# A Minibinder for a DUF1214 Domain-Containing Protein

The target was a DUF1214 domain-containing protein from Bacillota.

Target sequence: MIISNSLEDVDHRLSNGWMILTGIGTYGDQFLKRALVAYMGLGANVDEEATCPRTFTDDQGNQLNGKYNYVLHFDKDQLPPVEAFWSVTMYDKDFYLVPNCIKRYAIADYTPGLEHNDDGSLDIYIQYSPPKNHKSNWLPAPDDDFNLLLRMYQPSAKILIGTYEVPGVKRVRL

Starting binder: SEFEDMMQFIPMFAGEETQEKIQEKLRQMSDEQKEEVVEKFFERAEELIESSNAKSFEELRELFDRIIEELIEIAEEELAQ

Folding the sequences together gives this model.
């Protein structure tokens, strides 16, 4: 079974560049969709335990690339509404974890020393070089195209019914 | 590609340490070896899913852990050739 771009062909919705797979849809006539639903059926049967959107683009639709600096900003009331935990994981263009000097592949709500702003909001700095400040909030990027996976464990009803909107990744203007 | 599909599927159910182990093996492979791993993985995963009688979240997690273990075994076998 040889299939390309298969995940982009499955039922999904975009939220500020994030691709979210929702529910178990009809298999349809395409063999690719049937195979993906079989594998995603494991995930779909556990949707109430995890929902995992992915983005290849910033909030303007441009390809994420480590030659630029980005911020993923959560307002206090826009932190992922989960019962267990959430994480944002970095992947390179080949979907490999990115080796880096601090061995950090993800930022999660449990990341040691993670700093919230005074108003309760959170900034994750997504960039190749370490930021000058708030290095505990740095998610190292490759100096190349990359993508991000947001994992939301034990998601609230907002996530399950699709009313939670994941904040877009914003490119930092210098 | 089917390789990219496999790579995007794995993080749904495997932690970063397991992902690191898998990618270390895959980086050592030619494109042809990767294609063999992908083909065997989807065939084996389909067999495991079809034979499964999992009815609870815990049983589904165990099934997927088994599928990830099969991927590691397939990759190890491919590298041993």
């Amino acid at each position: 079974m040889i299939i390309s771009n298969s995940l982009e062909d499955v039922d999904h919705r975009l939220s500020n560049g994030w691709m979210i797979l929702t529910g178990i849809g009809t298999y349809g006539d395409q063999f690719l969709k049937r195979a993906l639903v079989a594998y995603m059926g494991l995930g779909a049967n556990v949707d109430e335990e995890a929902t995992c959107p992915r983005t290849f683009t910033d909030d303007q639709g441009n390809q994420l690339n480590g030659k630029y600096n980005y911020v993923l900003h959560f307002d206090k009331d826009q932190l992922p509404p989960v019962e267990a935990f959430w994480s944002v994981t970095m992947y390179d263009k080949d979907f490999y974890l990115v080796p880096n000097c601090i061995k950090r592949y993800a930022i999660a709500d449990y990341t040691p020393g993670l700093e919230h702003n005074d108003d309760g909001s959170l900034d994750i700095y997504i960039q190749y070089s370490p930021p000058k400040n708030h290095k505990s909030n740095w998610l190292p990027a490759p100096d190349d195209d990359f993508n991000l996976l947001l994992r939301m464990y034990q998601p609230s009803a907002k996530i399950l019914i699709g009313t939670y909107e994941v904040p877009g990744v914003k490119r930092v203007r210098l | 590609s089917e390789f990219e599909d496999m790579m995007q599927f794995i993080p749904m159910f495997a932690g970063e340490e397991t992902q690191e182990k898998i990618q270390e093996k895959l980086r050592q492979m030619s494109d042809e070896q990767k294609e063999e791993v992908v083909e065997k993985f989807f065939e084996r995963a389909e067999e495991l899913i079809e034979s499964s009688n999992a009815k609870s979240f815990e049983e589904l997690r165990e099934l997927f852990d088994r599928i990830i273990e099969e991927l590691i075994e397939i990759a190890e076998e491919e590298l041993a050739q």

All structures and binding effects described here came from computation, and none was measured.

## The surface around the target's Tyr91 and Leu97

The first trial, P11D+Q23L, was predicted to weaken affinity greatly. The binder's Pro11, in helix 1, had rested against the target's Tyr91 and Leu149, its backbone hydrogen-bonded to Arg151. Gln23, in binder helix 2, had lain along target Tyr96 and hydrogen-bonded to the Leu97 backbone, which a leucine side chain cannot do. The variant could not be placed reliably, and either swap may have been responsible.

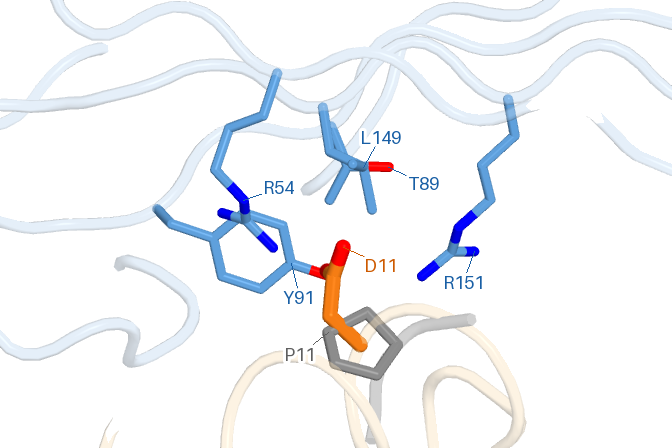
P11D laid onto the earlier design's pose near target Arg54, Tyr91, Leu149 and Arg151, with the old side chain gray, the new one orange and target residues blue. Dashes in these pictures mark polar contacts in a single prediction; the discussion ignores those that don't recur across predictions.

Swapped into the incumbent, the best design so far, E2T+L63T left predicted binding about the same. Neither binder position had held a steady contact, and the new Thr2 only grazed target Tyr27.

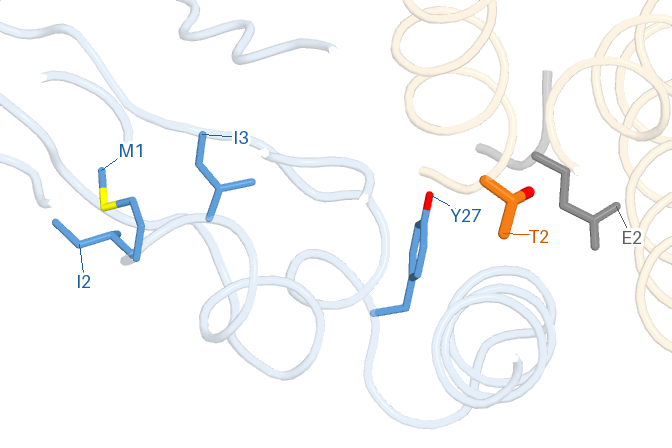
E2T beside target Met1, Ile2, Ile3 and Tyr27.

Q23K+F42I was expected to weaken binding severely, and it yielded no dependable pose. Lysine cannot accept a hydrogen bond as the binder's Gln23 could, which may have mattered at the target's Leu97 backbone. Phe42, in binder helix 3, had no steady target contact, though its replacement could have disturbed the fold.

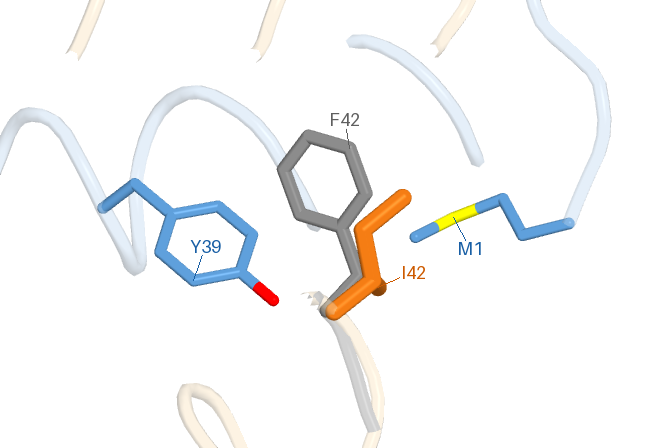
F42I laid onto the earlier design's pose near target Met1 and Tyr39.

For Q19N+F42M, the prediction was again a large loss of affinity, with no trustworthy pose. The binder's Gln19 had hydrogen-bonded to target Tyr91 and leaned on Leu97, and the shorter asparagine may have fallen out of reach. Since Phe42 also changed, the cause remained open.

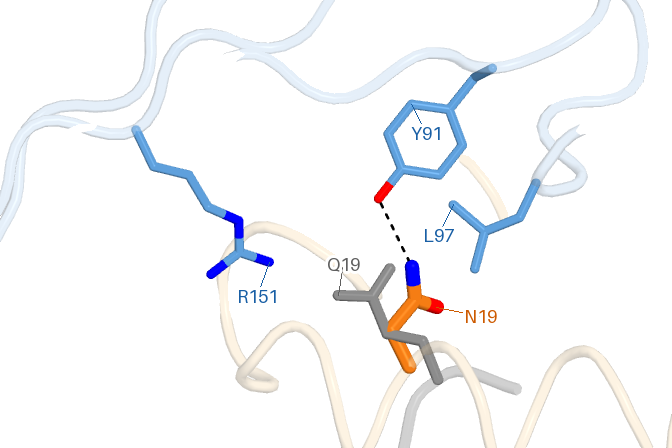
Q19N near target Tyr91, Leu97 and Arg151.

## The first helix and its neighbours

Introduced into the incumbent, E2A+E4Y impaired modelled binding. Binder position 2 stayed clear of the target. Glu4 had rested on target Phe95, and Tyr4 kept that contact while touching and hydrogen-bonding to Asp94. The pose shifted, but the added contacts did not explain the loss.

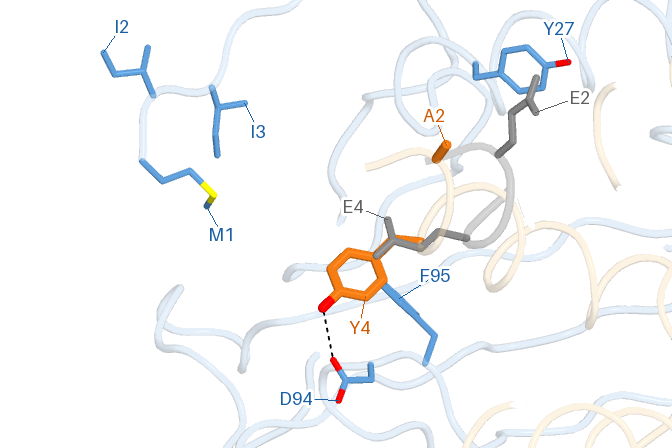
E4Y and E2A with target Met1, Ile2, Ile3, Tyr27, Asp94 and Phe95.

S1I+F9M was expected to leave binding essentially as it was. The binder's previously free first residue now met target Leu32, and position 9 traded target Met40 for Leu36, one hydrophobic partner for another. Binder Arg27 also gained a hydrogen bond to the target's Leu97 backbone, without evident benefit.

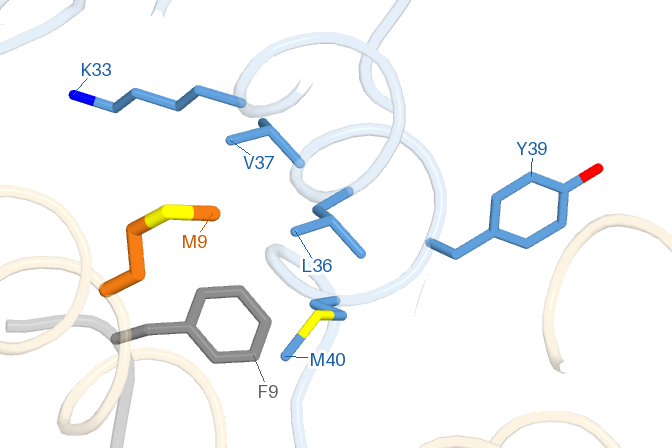
F9M near target Leu36, Tyr39 and Met40.

With M7F+Q8F, predicted affinity fell sharply. The binder's Met7 had lain against target Phe95 and Tyr96, and Gln8 against Phe95. No reliable pose emerged, perhaps because bulky, rigid rings could not fit where flexible chains had followed this aromatic loop.

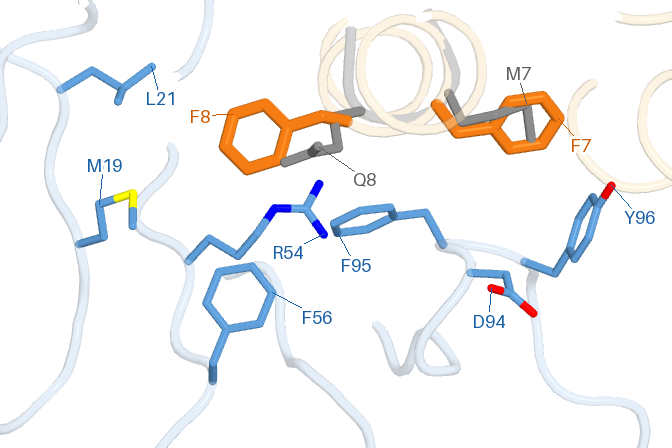
M7F and Q8F near target Arg54, Phe56, Asp94, Phe95 and Tyr96.

Placed in the incumbent, E2Y+E16Q weakened computed binding. The binder's Tyr2 gained contact with target Tyr27 and a hydrogen bond to its backbone. In helix 2, Glu16 had formed a salt bridge with target Arg151, hydrogen-bonded to Thr89 and touched Leu97 and Tyr105. Neutral Gln16 kept only the Tyr105 contact, and binder Glu20 lost its hydrogen bond to that tyrosine. These losses plausibly outweighed the gain.

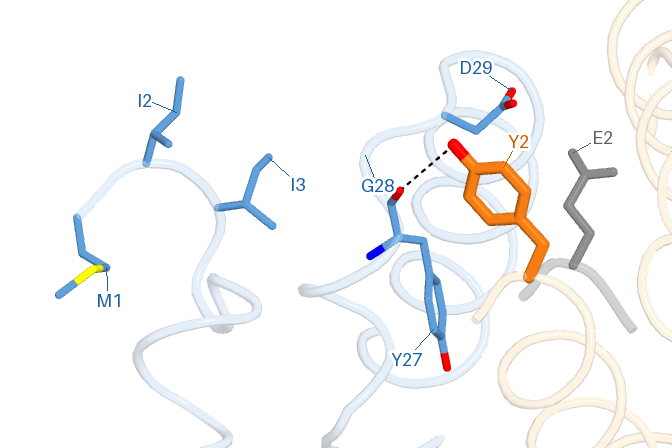
E2Y near target Tyr27, Gly28 and Asp29.

## The second helix and the target's Tyr96 and Tyr105

E16I+Q23D was expected to improve binding, and it became the incumbent. The binder's Ile16 gave up the bonds to target Thr89 and Arg151 but, unlike Gln16, stayed against both Leu97 and Tyr105. Hydrophobic contact there may have mattered more than the salt bridge. Asp23 no longer leaned on Leu97, yet kept the hydrogen bond to its backbone and the contact with Tyr96. The pose shifted, and binder Arg27 also bonded to that backbone. Neither swap could be credited alone.

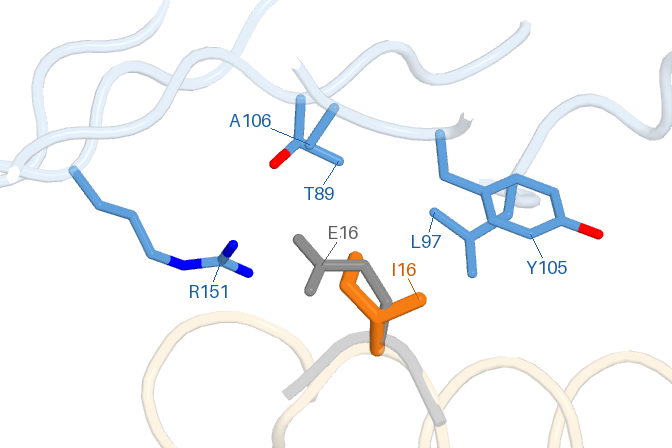
E16I among target Thr89, Leu97, Tyr105 and Arg151.

For F3I+Q19M, the model indicated much weaker affinity. The binder's Phe3 had come to rest on target Tyr96, which Ile3 scarcely reached. Met19 lacked glutamine's hydrogen bond to target Tyr91 and only brushed Tyr91, Leu97 and Arg151. Binder Pro11 also lost Leu149, Glu20 lost its bond to Tyr105, and Glu4 approached the like-charged Asp94. New contacts from binder Met12 and Ala14 evidently did not compensate.

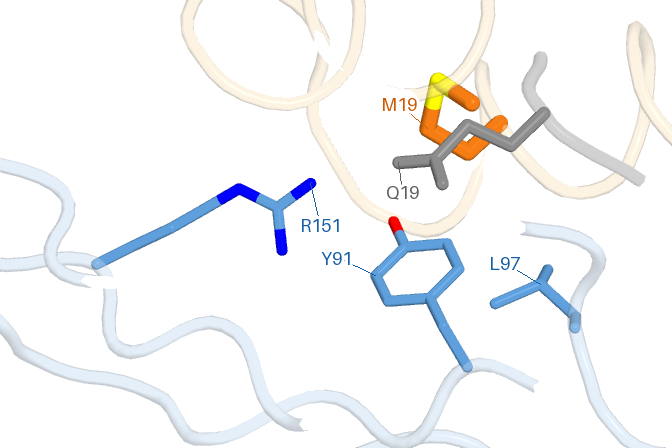
Q19M near target Tyr91, Leu97 and Arg151.

Swapped into the incumbent, F9M+F57Y did not appreciably alter predicted binding. Binder position 9, by then free of the target, reached Leu36 as methionine. In helix 4, Tyr57 kept phenylalanine's contact with target Glu49 and added Val46. As the pose shifted, binder Met12 met Leu149, but Arg27 lost its salt bridge to Asp92 and Glu4 neared Asp94, so gains and losses may have cancelled.

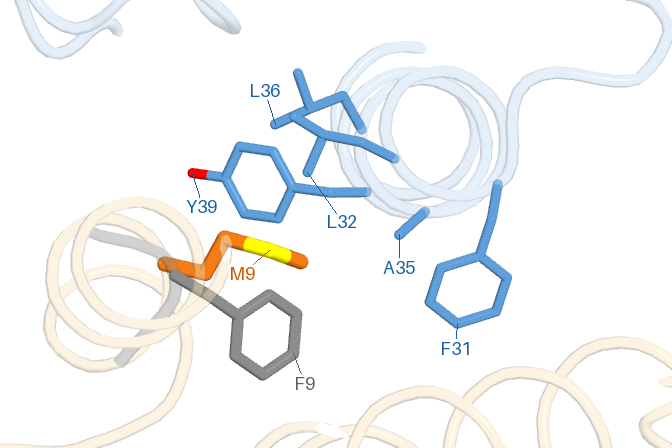
F9M near target Phe31, Leu32, Ala35, Leu36 and Tyr39.

D23T+E50L was expected to weaken binding greatly. The binder's Thr23 still touched target Tyr96 but lost the hydrogen bond to the Leu97 backbone, perhaps because its hydroxyl could not reach as far as aspartate's carboxylate. Position 50 stayed off the target, although binder Ile49 gained contact with Ala35. The missing bond was the likelier cause.

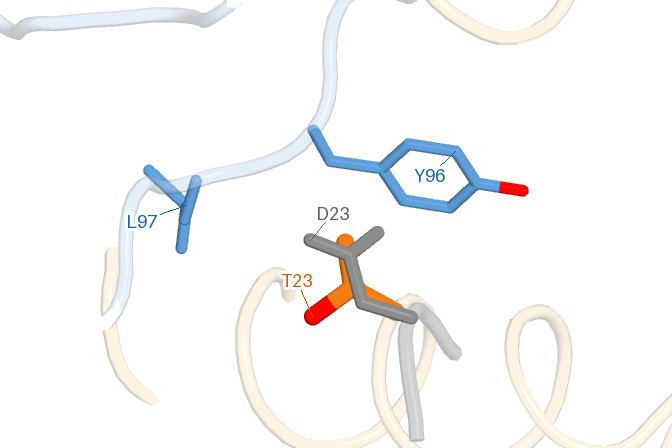
D23T beside target Tyr96 and Leu97.

## The fourth helix and the pocket at the target's Arg54

The prediction for F57R+F64I was weaker affinity. The binder's Arg57 stayed against target Glu49 and added a salt bridge to it, while Ile64 kept phenylalanine's contact with Tyr39. The pose shifted, and binder Asp5 lost a hydrogen bond to target Ser6. Removing the aromatic rings may have cost more than the charge pair repaid.

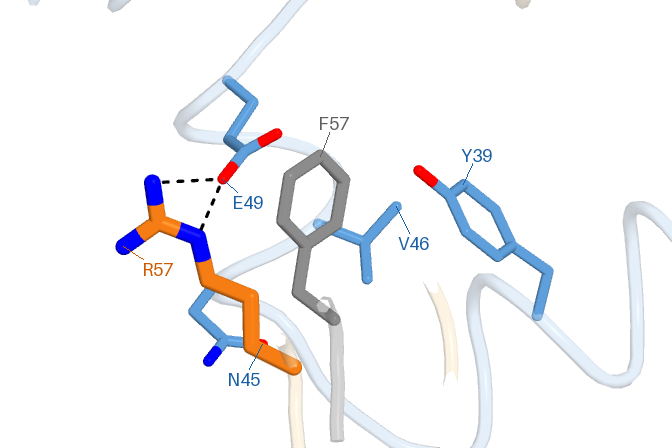
F57R near target Tyr39, Asn45, Val46 and Glu49.

In the incumbent, Q8E+I67P severely impaired modelled binding and left no credible pose. The swap at binder position 8 put a charge where glutamine had rested on target Phe95. Ile67 had no steady target contact, but proline interrupts helical hydrogen bonding and could have distorted helix 4. Either might account for the loss.

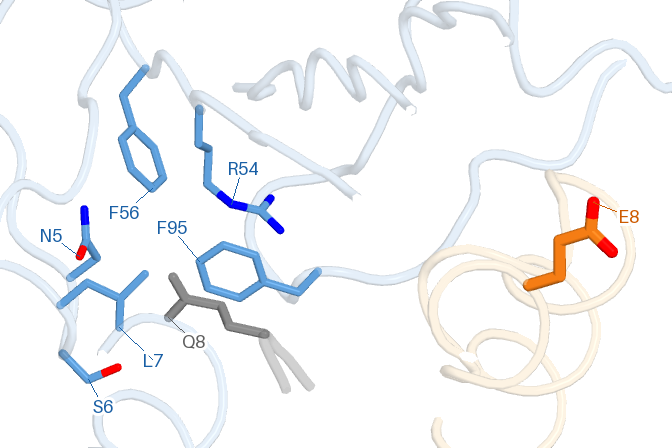
Q8E laid onto the earlier design's pose near target Ser6, Arg54, Phe56 and Phe95.

E4K+P11N was expected to improve binding, and it was carried forward as the incumbent. The binder's Lys4 kept the contact with target Phe95 and formed a salt bridge with Asp94, which glutamate would tend to repel. Asn11 gave up Leu149 but retained Tyr91 and the backbone bond to Arg151, adding hydrogen bonds to Arg54 and the Phe95 backbone. Its amide can donate as well as accept hydrogen bonds, which may distinguish it from the earlier aspartate. The pose shifted and binder Asp5 lost its bond to Ser6. The share of each swap remained unknown.

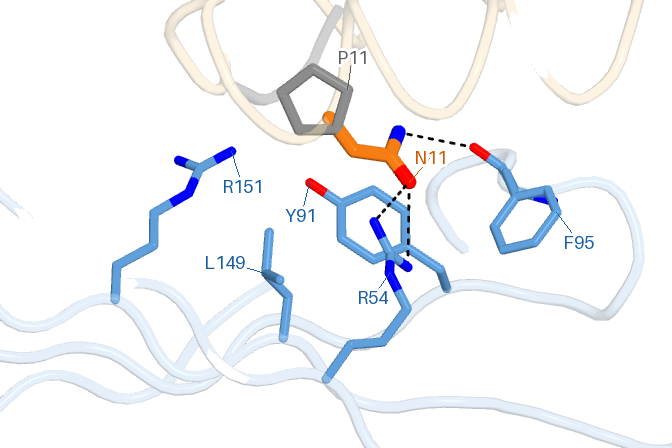
P11N among target Arg54, Tyr91, Phe95, Leu149 and Arg151.

For E50K+F57Y, predicted affinity stayed about level. The binder's Lys50 only skimmed target Arg34. Phe57 had been touching target Val46 and Glu49, and Tyr57 kept only Glu49, again suggesting that either ring would serve.

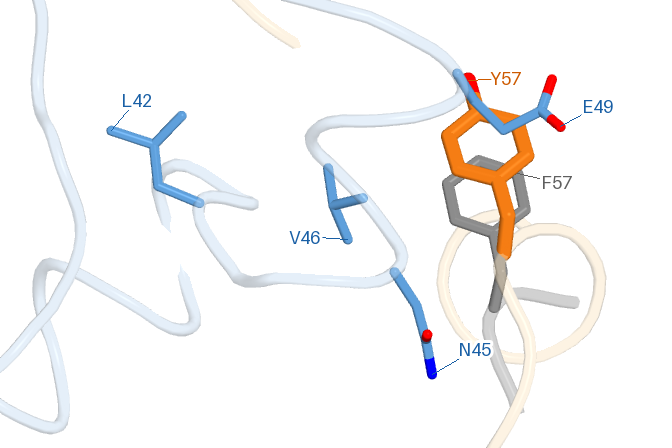
F57Y near target Leu42, Asn45, Val46 and Glu49.

## The interface as a whole

The best design carried E4K+P11N+E16I+Q23D. It was predicted to bind far better than the starting binder, with a confidently modelled interface.

Final binder: SEFKDMMQFINMFAGIETQEKIDEKLRQMSDEQKEEVVEKFFERAEELIESSNAKSFEELRELFDRIIEELIEIAEEELAQ

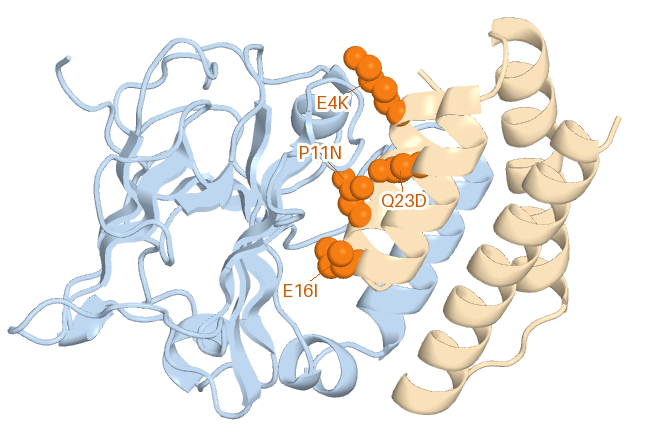
The final complex, with the target pale blue, the binder pale orange and side chains differing from the start as orange spheres.

The predictions favored a close fit of binder helices 1 and 2 around the target's stretch from Tyr91 to Leu97, although paired swaps made each preference an inference. In helix 1, they favored a positive residue at position 4 facing target Asp94, a ring at 3 against Tyr96, flexible uncharged chains at 7 and 8 along Phe95, and a small amide at 11 between Arg54 and Phe95. In helix 2, they favored a hydrophobic residue at 16 against target Leu97 and Tyr105, glutamine at 19 for Tyr91, and an acceptor such as aspartate at 23 for the Leu97 backbone. Binder Glu20 and Arg27 supported these through target Tyr105 and Asp92.

Helices 3 and 4 supplied a second, largely hydrophobic patch. Binder Phe42 met target Phe31, Phe57 met Val46 and Glu49, and Phe64 met Ala35, and the predictions favored keeping these aromatic. Binder positions 1, 9 and 63 appeared tolerant of the swaps tried.

The predictions argued against losing the hydrogen bonds at binder positions 19 and 23, crowding target Phe95 with rings, or putting proline in helix 4. Added contacts alone, even a salt bridge, did not assure better modelled binding.